The binder covered a largely helical face of a helix-turn-helix transcriptional regulator from Mycobacteriales, along with neighboring strand and loop residues. This surface was rich in arginine, with an exposed tryptophan and several polar side chains among the charges.

Target sequence: MAVTLANPDALLLSHEVAEIRRMTDNALRQERWRGTGPRFIRDGRRRVLYRAGDVSAWLESRTVTPGSATPQRG

Starting binder, a 93-residue minibinder: SKKADREMNRLINNTDRRLRRIAKKYGKSKAGKKKVRKTIRNLIRQLLKEGKRISKMYFYAGIDLAFEALDEYLGDEEEELEKEVEAAIKAYQ

Predicted starting complex, target first:
């Protein structure tokens, strides 16, 4: 069954988020330690979980509108 | 060190790839789980060996991979392996 962000309360595993975001699992792990990605939940010692809504909100915060008056780094 | 970081980053990516191949070929069979455990133990061994020569980011990326693999491919009965991961964290700290 395909994993989506449609339900903001859905809890997603790290590899599911990486798949949705079209990135490697390792890149997502590094992003967590850099502090540059979506909020996540540390569920016990083993599990990292993401709320779909938090992933969506993070993607929205990084969405660029074409023709913005703010200069963009190329 | 930068060399140690690059080598660990490469190992982590290779480990991700190998685990996917094991799952594809063996599923959740007894043989597949044995290969997963061996793969995780190799990762733990390298994390311990490198220690503080690798930066926190790469060390904890490796730790995250180990825990993700335990959760995704193995089960609750892997208490010994989980303790090995936790021991690696303690040694690094």
């Amino acid at each position: 069954m395909a994993v989506t962000l449609a339900n903001p309360d859905a809890l997603l595993l790290s590899h599911e988020v990486a798949e949705i975001r079209r990135m490697t699992d390792n890149a997502l792990r590094q992003e967590r330690w850099r502090g540059t990605g979506p909020r996540f939940i540390r569920d016990g010692r083993r599990r990292v979980l993401y709320r779909a809504g938090d992933v969506s909100a993070w993607l929205e915060s990084r969405t660029v509108t074409p023709g913005s008056a703010t200069p963009q780094r190329g | 060190s930068k060399k140690a970081d690059r080598e660990m980053n490469r190992l982590i990516n290779n480990t991700d790839r190998r685990l996917r191949r094991i799952a594809k070929k063996y599923g959740k069979s007894k043989a597949g789980k044995k290969k997963v455990r061996k793969t995780i133990r190799n990762l733990i061994r390298q994390l311990l060996k490198e220690g503080k020569r690798i930066s926190k980011m790469y060390f904890y990326a490796g730790i995250d991979l180990a825990f993700e693999a335990l959760d995704e491919y193995l089960g609750d009965e892997e208490e010994e392996l989980e303790k090995e991961v936790e021991a690696a964290i303690k040694a690094y700290q």

The structures here were modeled rather than measured, so every effect on binding should be read as a prediction.

At the start, the binder's first helix lay against target D25, N26, R29 and Q30. Its third helix ran from target W33 and R34, past R29 and R32, toward H15 and R47, while its fourth met target R45 and R46. Each design was compared with the parent sequence, meaning the best one found up to that point.

## Design 1: position 86

Changing E to R at position 86 was predicted to boost binding. In the binder's fourth helix, E86 had rested against target R45 and formed a salt bridge with it, whereas the new arginine only grazed target R46. Giving up a salt bridge to put a positive charge near arginines would normally look costly, and the contacts did not explain the gain. This design became the parent sequence.

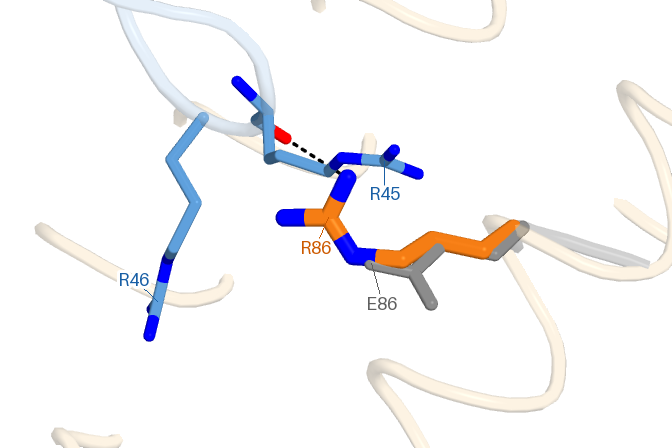
E to R at position 86 near target R45 and R46, with the old side chain in gray, the new one in orange and target residues in blue. In every panel, a dashed line is a polar contact in that particular model; some don't hold up in repeat predictions, and the text doesn't count them.

## Design 2: positions 20 and 46

With R to K at position 20 and Q to E at position 46, predicted binding was essentially unchanged. The lysine in the first helix kept the salt bridge that arginine had made with target D25, as its shared charge would suggest. Binder position 46, in the second helix, had no lasting contact with the target in either form. Neither mutation was kept.

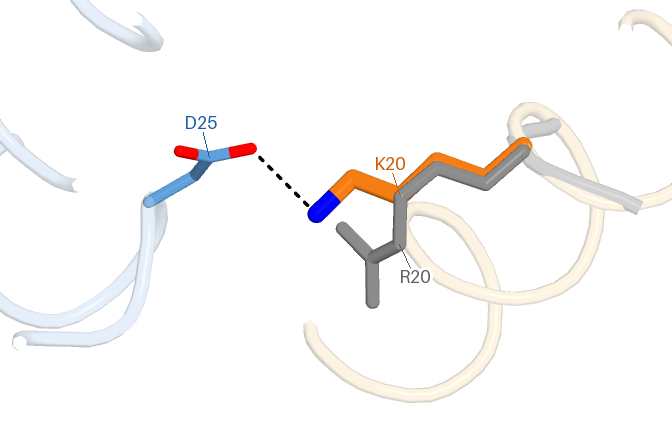
R to K at position 20, with target D25.

## Design 3: positions 67 and 72

The pairing of F to Y at position 67 and E to R at position 72 was computed to be favorable. Both sat in the binder's third helix. Tyrosine lay against target R45 and R46 as phenylalanine had, preserving an aromatic face for the arginines while adding a hydroxyl group. At position 72, a hydrogen bond to target H15 gave way to an arginine resting against that histidine. This design alone could not divide the credit, and both mutations entered the parent sequence.

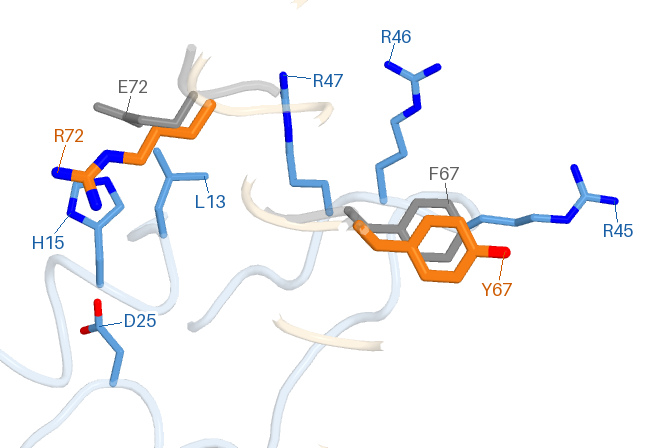
F to Y at position 67 and E to R at position 72, with target residues including H15, R45 and R46.

## Design 4: positions 9, 12 and 67

Predicted binding was far weaker after N to T at position 9, I to L at position 12 and Y to F at position 67. The complex could not be modeled reliably, so the new contacts were unknown. In the parent, binder N9 had hydrogen-bonded to target N26 and Q30, and I12 had leaned on N26. Phenylalanine at 67 had already been accommodated in earlier designs, which cast suspicion on the first-helix mutations without proving either responsible.

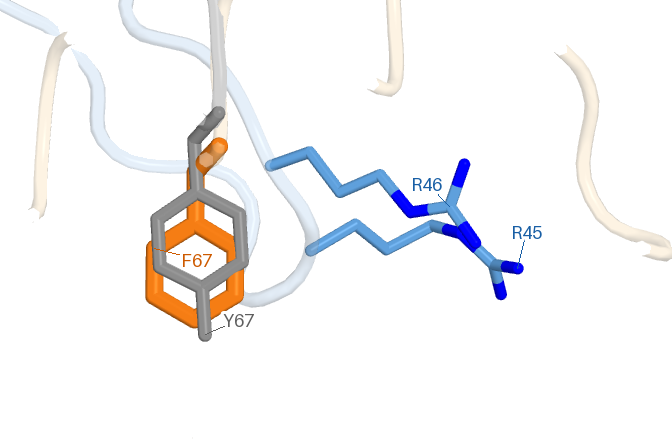
Y to F at position 67, with target R45 and R46.

## Design 5: positions 16, 20 and 65

Combining D to E at position 16, R to N at position 20 and L to F at position 65 was computed to be highly unfavorable. No dependable binding arrangement emerged. Binder D16 had paired with target R29 while sitting close to the like-charged D25, R20 had paired with D25, and L65 had nestled against R29. Asparagine could not supply the salt bridge, and the two larger side chains may have crowded R29, but these effects were not separated.

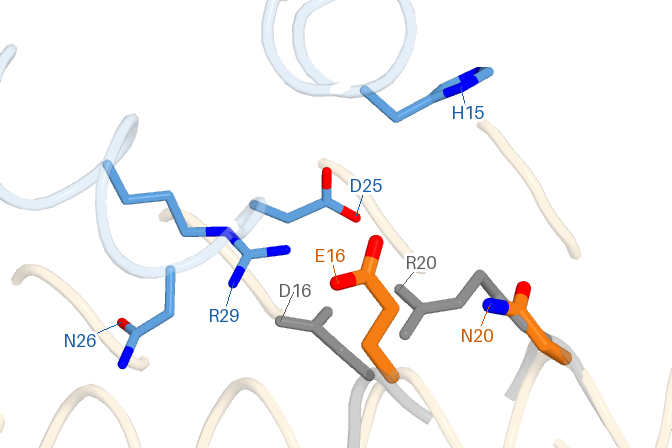
D to E at position 16 and R to N at position 20, laid onto the parent's pose near target H15, D25, N26 and R29.

## Design 6: position 60

On its own, Y to N at position 60 was predicted to diminish binding sharply. This third-helix residue still touched target W33, but a small amide probably made a poor substitute for an aromatic ring against the broad face of tryptophan. Binder D64 gained contact with W33, while R20 lost its salt bridge to target D25 and E68 came close to that same negative charge. Binder R86, which in the parent lay along target R45, also lost its contact.

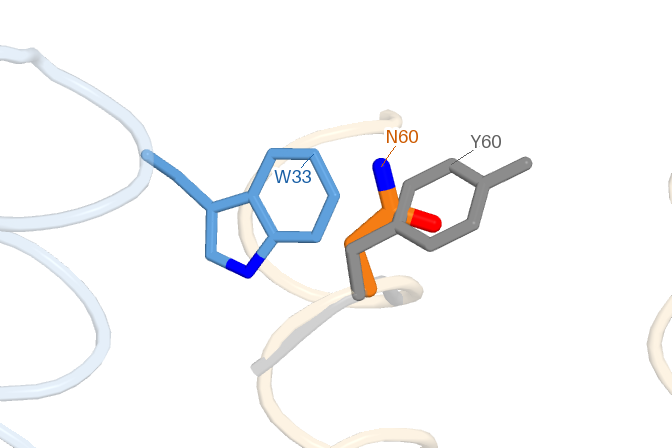
Y to N at position 60, with target W33.

## Design 7: position 70

Predicted binding was weaker with L to I at position 70. Leucine in the third helix had pressed against target R46, but isoleucine made no consistent contact. The two are the same size, so isoleucine's branching closer to the backbone may have left it short of the arginine. Binder D71 gained a salt bridge to R46 and R86 lost touch with target R45, and the parent was retained.

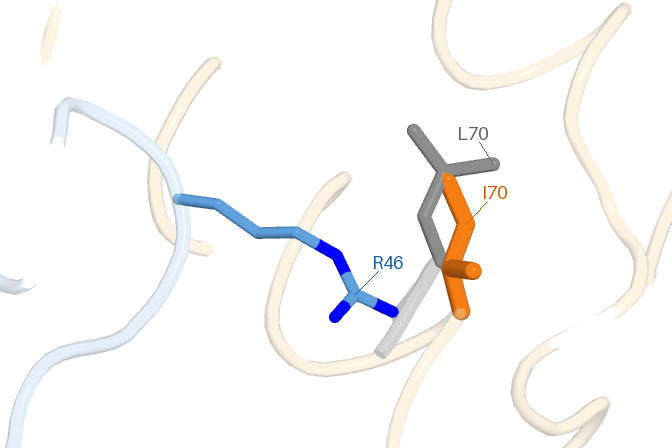
L to I at position 70, with target R46.

## Design 8: position 8

The mutation M to I at position 8 was computed to be about neutral. Neither side chain at this first-helix position engaged the target steadily, which fit the outcome. Binder Y58 picked up a contact with target Q30 to no evident benefit, and the mutation was not carried forward.

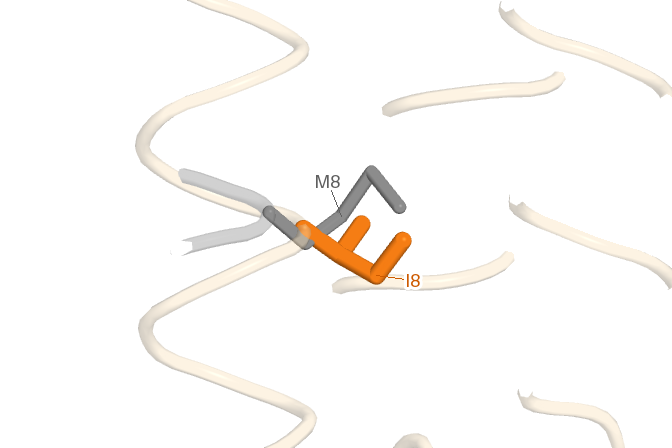
M to I at position 8, with no target residue close enough to be drawn.

## Design 9: positions 60, 64 and 75

Together, Y to K at position 60, D to R at position 64 and G to Y at position 75 were predicted to diminish binding greatly. The binder's placement became uncertain. In the parent, Y60 had covered target W33, D64 had touched R29 and paired with R32, and the backbone of loop residue G75 had hydrogen-bonded to target R46. Losing the ring, reversing a charge among arginines and replacing a flexible glycine were all plausible causes.

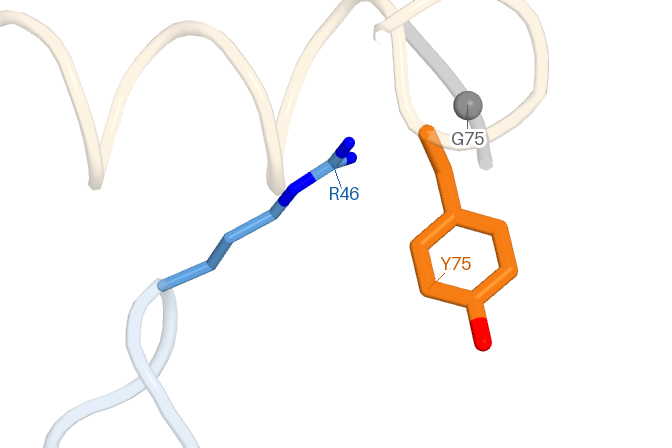
G to Y at position 75, laid onto the parent's pose beside target R46.

## Design 10: positions 72, 76 and 78

A design with R to E at position 72, D to N at position 76 and E to L at position 78 had weaker predicted binding. Glutamate only brushed target H15, where arginine had rested against it. The two loop mutations removed negative charges near target R46, along with their faint contacts to it. Binder L70 and R86 also came away from target R46 and R45, respectively. No single mutation could be blamed from this result.

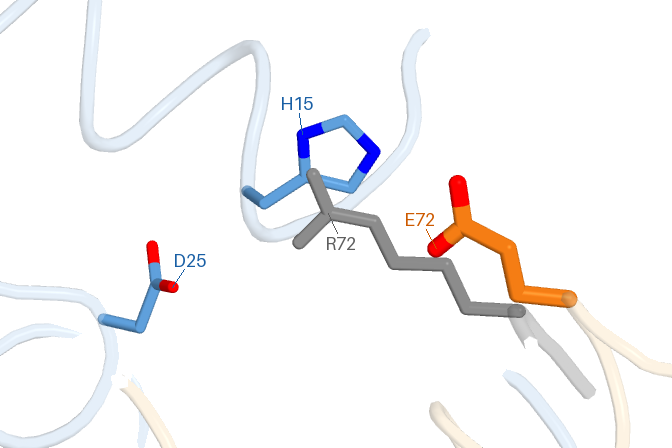
R to E at position 72, with target H15 and D25.

## Design 11: positions 65 and 71

Making L to I at position 65 and D to E at position 71 was computed to be strongly unfavorable. Isoleucine still met target R29, as binder A61 now did too. The longer glutamate kept the salt bridge to target R47 but rested against target L13 instead of R46. Binder L70 lost its contact with R46, E82 lost its salt bridge there, and R86 left target R45. These conservative changes seemed to loosen the fit around the two arginines, though which one did so was unclear.

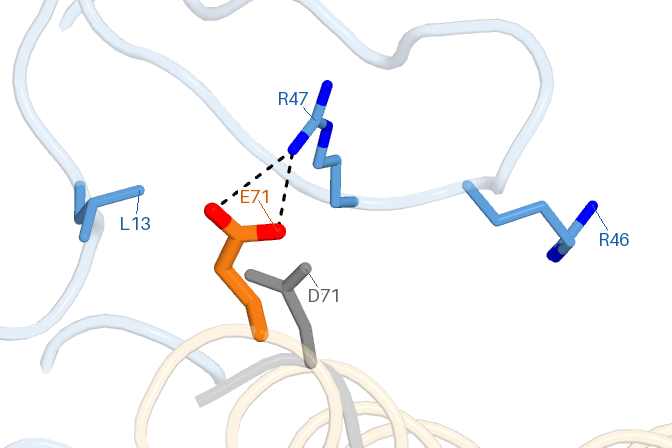
D to E at position 71, with target L13, R46 and R47.

## Design 12: position 72

Alone, R to E at position 72 was predicted to diminish binding. Contact with target H15 again became marginal, and binder Y67 and R86 both lost their hold on target R45. New contacts from binder Y58 to target Q30 and from D71 to R46 did not compensate. This isolated reversal suggested that R72 had contributed to the gain in design 3, perhaps because its long side chain and flat tip suited the histidine ring.

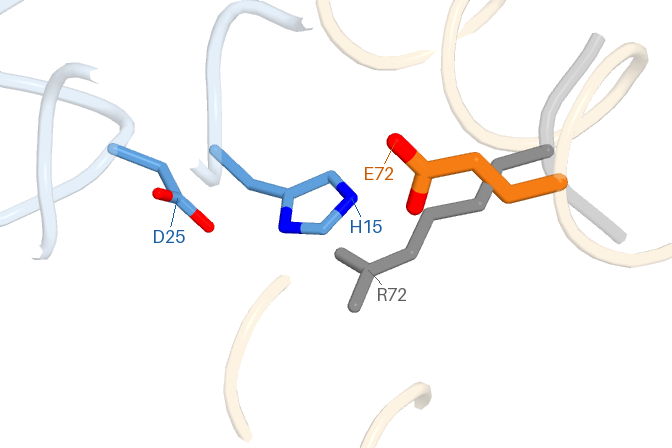
R to E at position 72, with target H15 and D25.

## Design 13: positions 57, 64 and 67

Predicted binding was much weaker with M to W at position 57, D to L at position 64 and Y to E at position 67. Modeling gave no trustworthy complex. The mutations put a bulky ring where methionine had fitted against target Q30 and R34, removed the acid paired with target R32, and took away the aromatic face beside target R45 and R46. Any of them might have disrupted the third helix's fit.

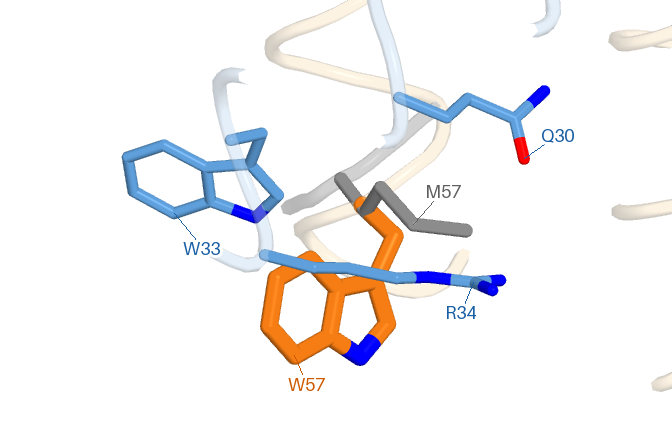
M to W at position 57, with target Q30, W33 and R34.

## Design 14: position 57

The single mutation M to R at position 57 was computed to be very unfavorable. Instead of lying against target Q30 and R34, the arginine settled on W33 and hydrogen-bonded to its backbone, and the binder shifted. Binder D16 gained contact with target N26, and Y67 with R47 and the backbone of R45. However, binder N9 lost its hydrogen bonds to target N26 and Q30, and I12 left N26. A flexible, uncharged side chain apparently suited this spot beside R34 better than another positive charge.

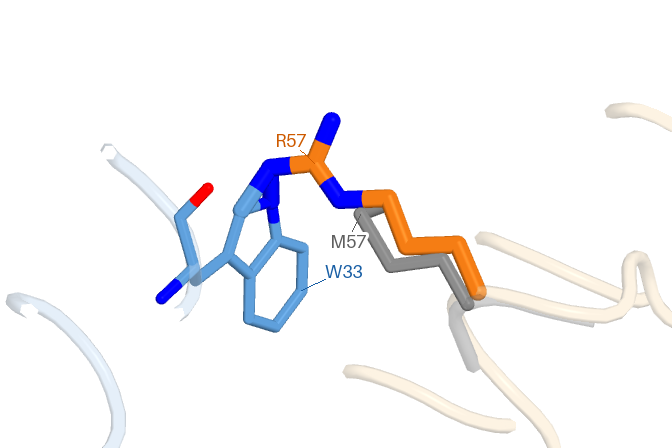
M to R at position 57 beside target W33, with the old binder laid onto the new pose.

## Design 15: positions 65 and 72

Pairing L to I at position 65 with R to A at position 72 was predicted to diminish binding substantially. Isoleucine remained against target R29, but the short alanine no longer engaged H15. Binder D71 and D76 gained salt bridges to target R46, while L70 and R86 lost their contacts with R46 and R45. Both designs containing I65 had now fared badly, although it was never tested alone.

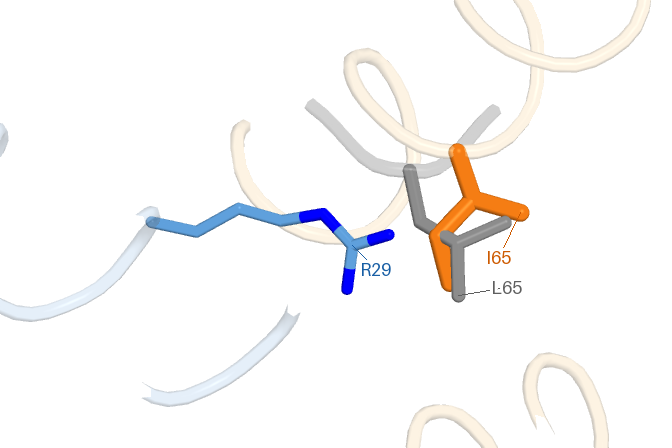
L to I at position 65, with target R29.

## Design 16: positions 20, 61 and 82

With R to K at position 20, A to I at position 61 and E to D at position 82, predicted binding was stronger. Lysine preserved the salt bridge to target D25. In the third helix, alanine had only skimmed target N26, R29 and Q30, whereas isoleucine fitted against R29 and Q30. In the fourth, aspartate touched and paired with target R46 but gave up glutamate's bridge to R45. Binder D64 also lost its bridge to target R32. Filling space at position 61 was an appealing explanation, especially as K20 had been part of a neutral design, but it was not isolated. All three mutations were kept.

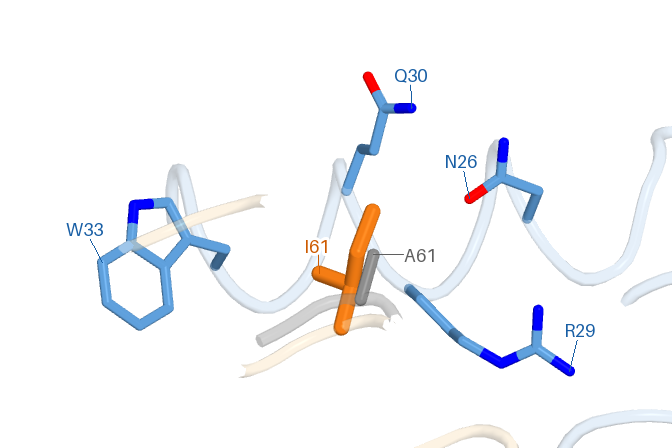
A to I at position 61, with target N26, R29, Q30 and W33.

## What the predictions favored

Design 16 was the best overall, with a confidently modeled interface and far stronger predicted binding than the start. It carried K20, I61, Y67, R72, D82 and R86.

Final sequence: SKKADREMNRLINNTDRRLKRIAKKYGKSKAGKKKVRKTIRNLIRQLLKEGKRISKMYFYIGIDLAYEALDRYLGDEEEELDKEVRAAIKAYQ

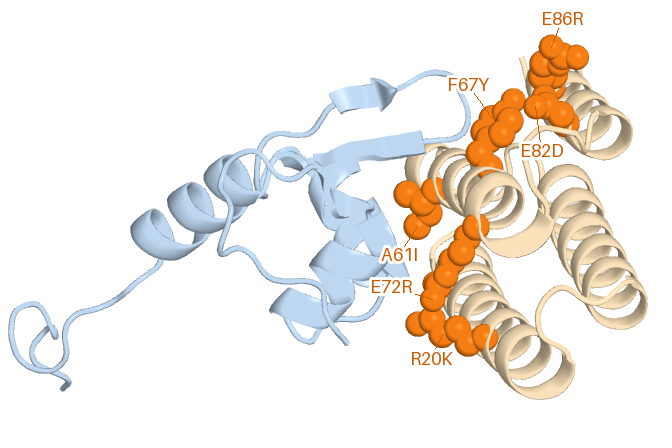
The whole final complex, with the target in pale blue, the binder in pale orange and side chains that differ from the start as orange spheres.

The predictions favored a third helix that fitted the target closely. Single mutations gave the clearest evidence: an aromatic ring at binder position 60 for target W33, methionine at 57 for Q30 and R34, leucine at 70 for R46, and arginine at 72 for H15. Arginine was also preferred over glutamate at 86, for reasons that remained unclear. With less direct support, the best design placed hydrophobic I61 and L65 against target R29, and an aromatic ring at 67 against R45 and R46.

Polar contacts surrounded these. Binder D16 and E68 paired with target R29, E68 also with R32, D64 with R42, D71 with R47 and D82 with R46, while the backbone of G75 and E78 hydrogen-bonded to R46. On the first helix, N9, I12 and N13 held target N26, and either lysine or arginine at 20 served D25.

The predictions argued against shrinking the side chain on target W33, adding positive charge at binder position 57, and assuming that leucine and isoleucine were interchangeable. Designs that removed interface acids also fared poorly, though always alongside other mutations. Extra salt bridges did not rescue designs that lost close side-chain packing, and the modeled complexes favored treating the target's arginines as surfaces to fit against as well as charges to pair.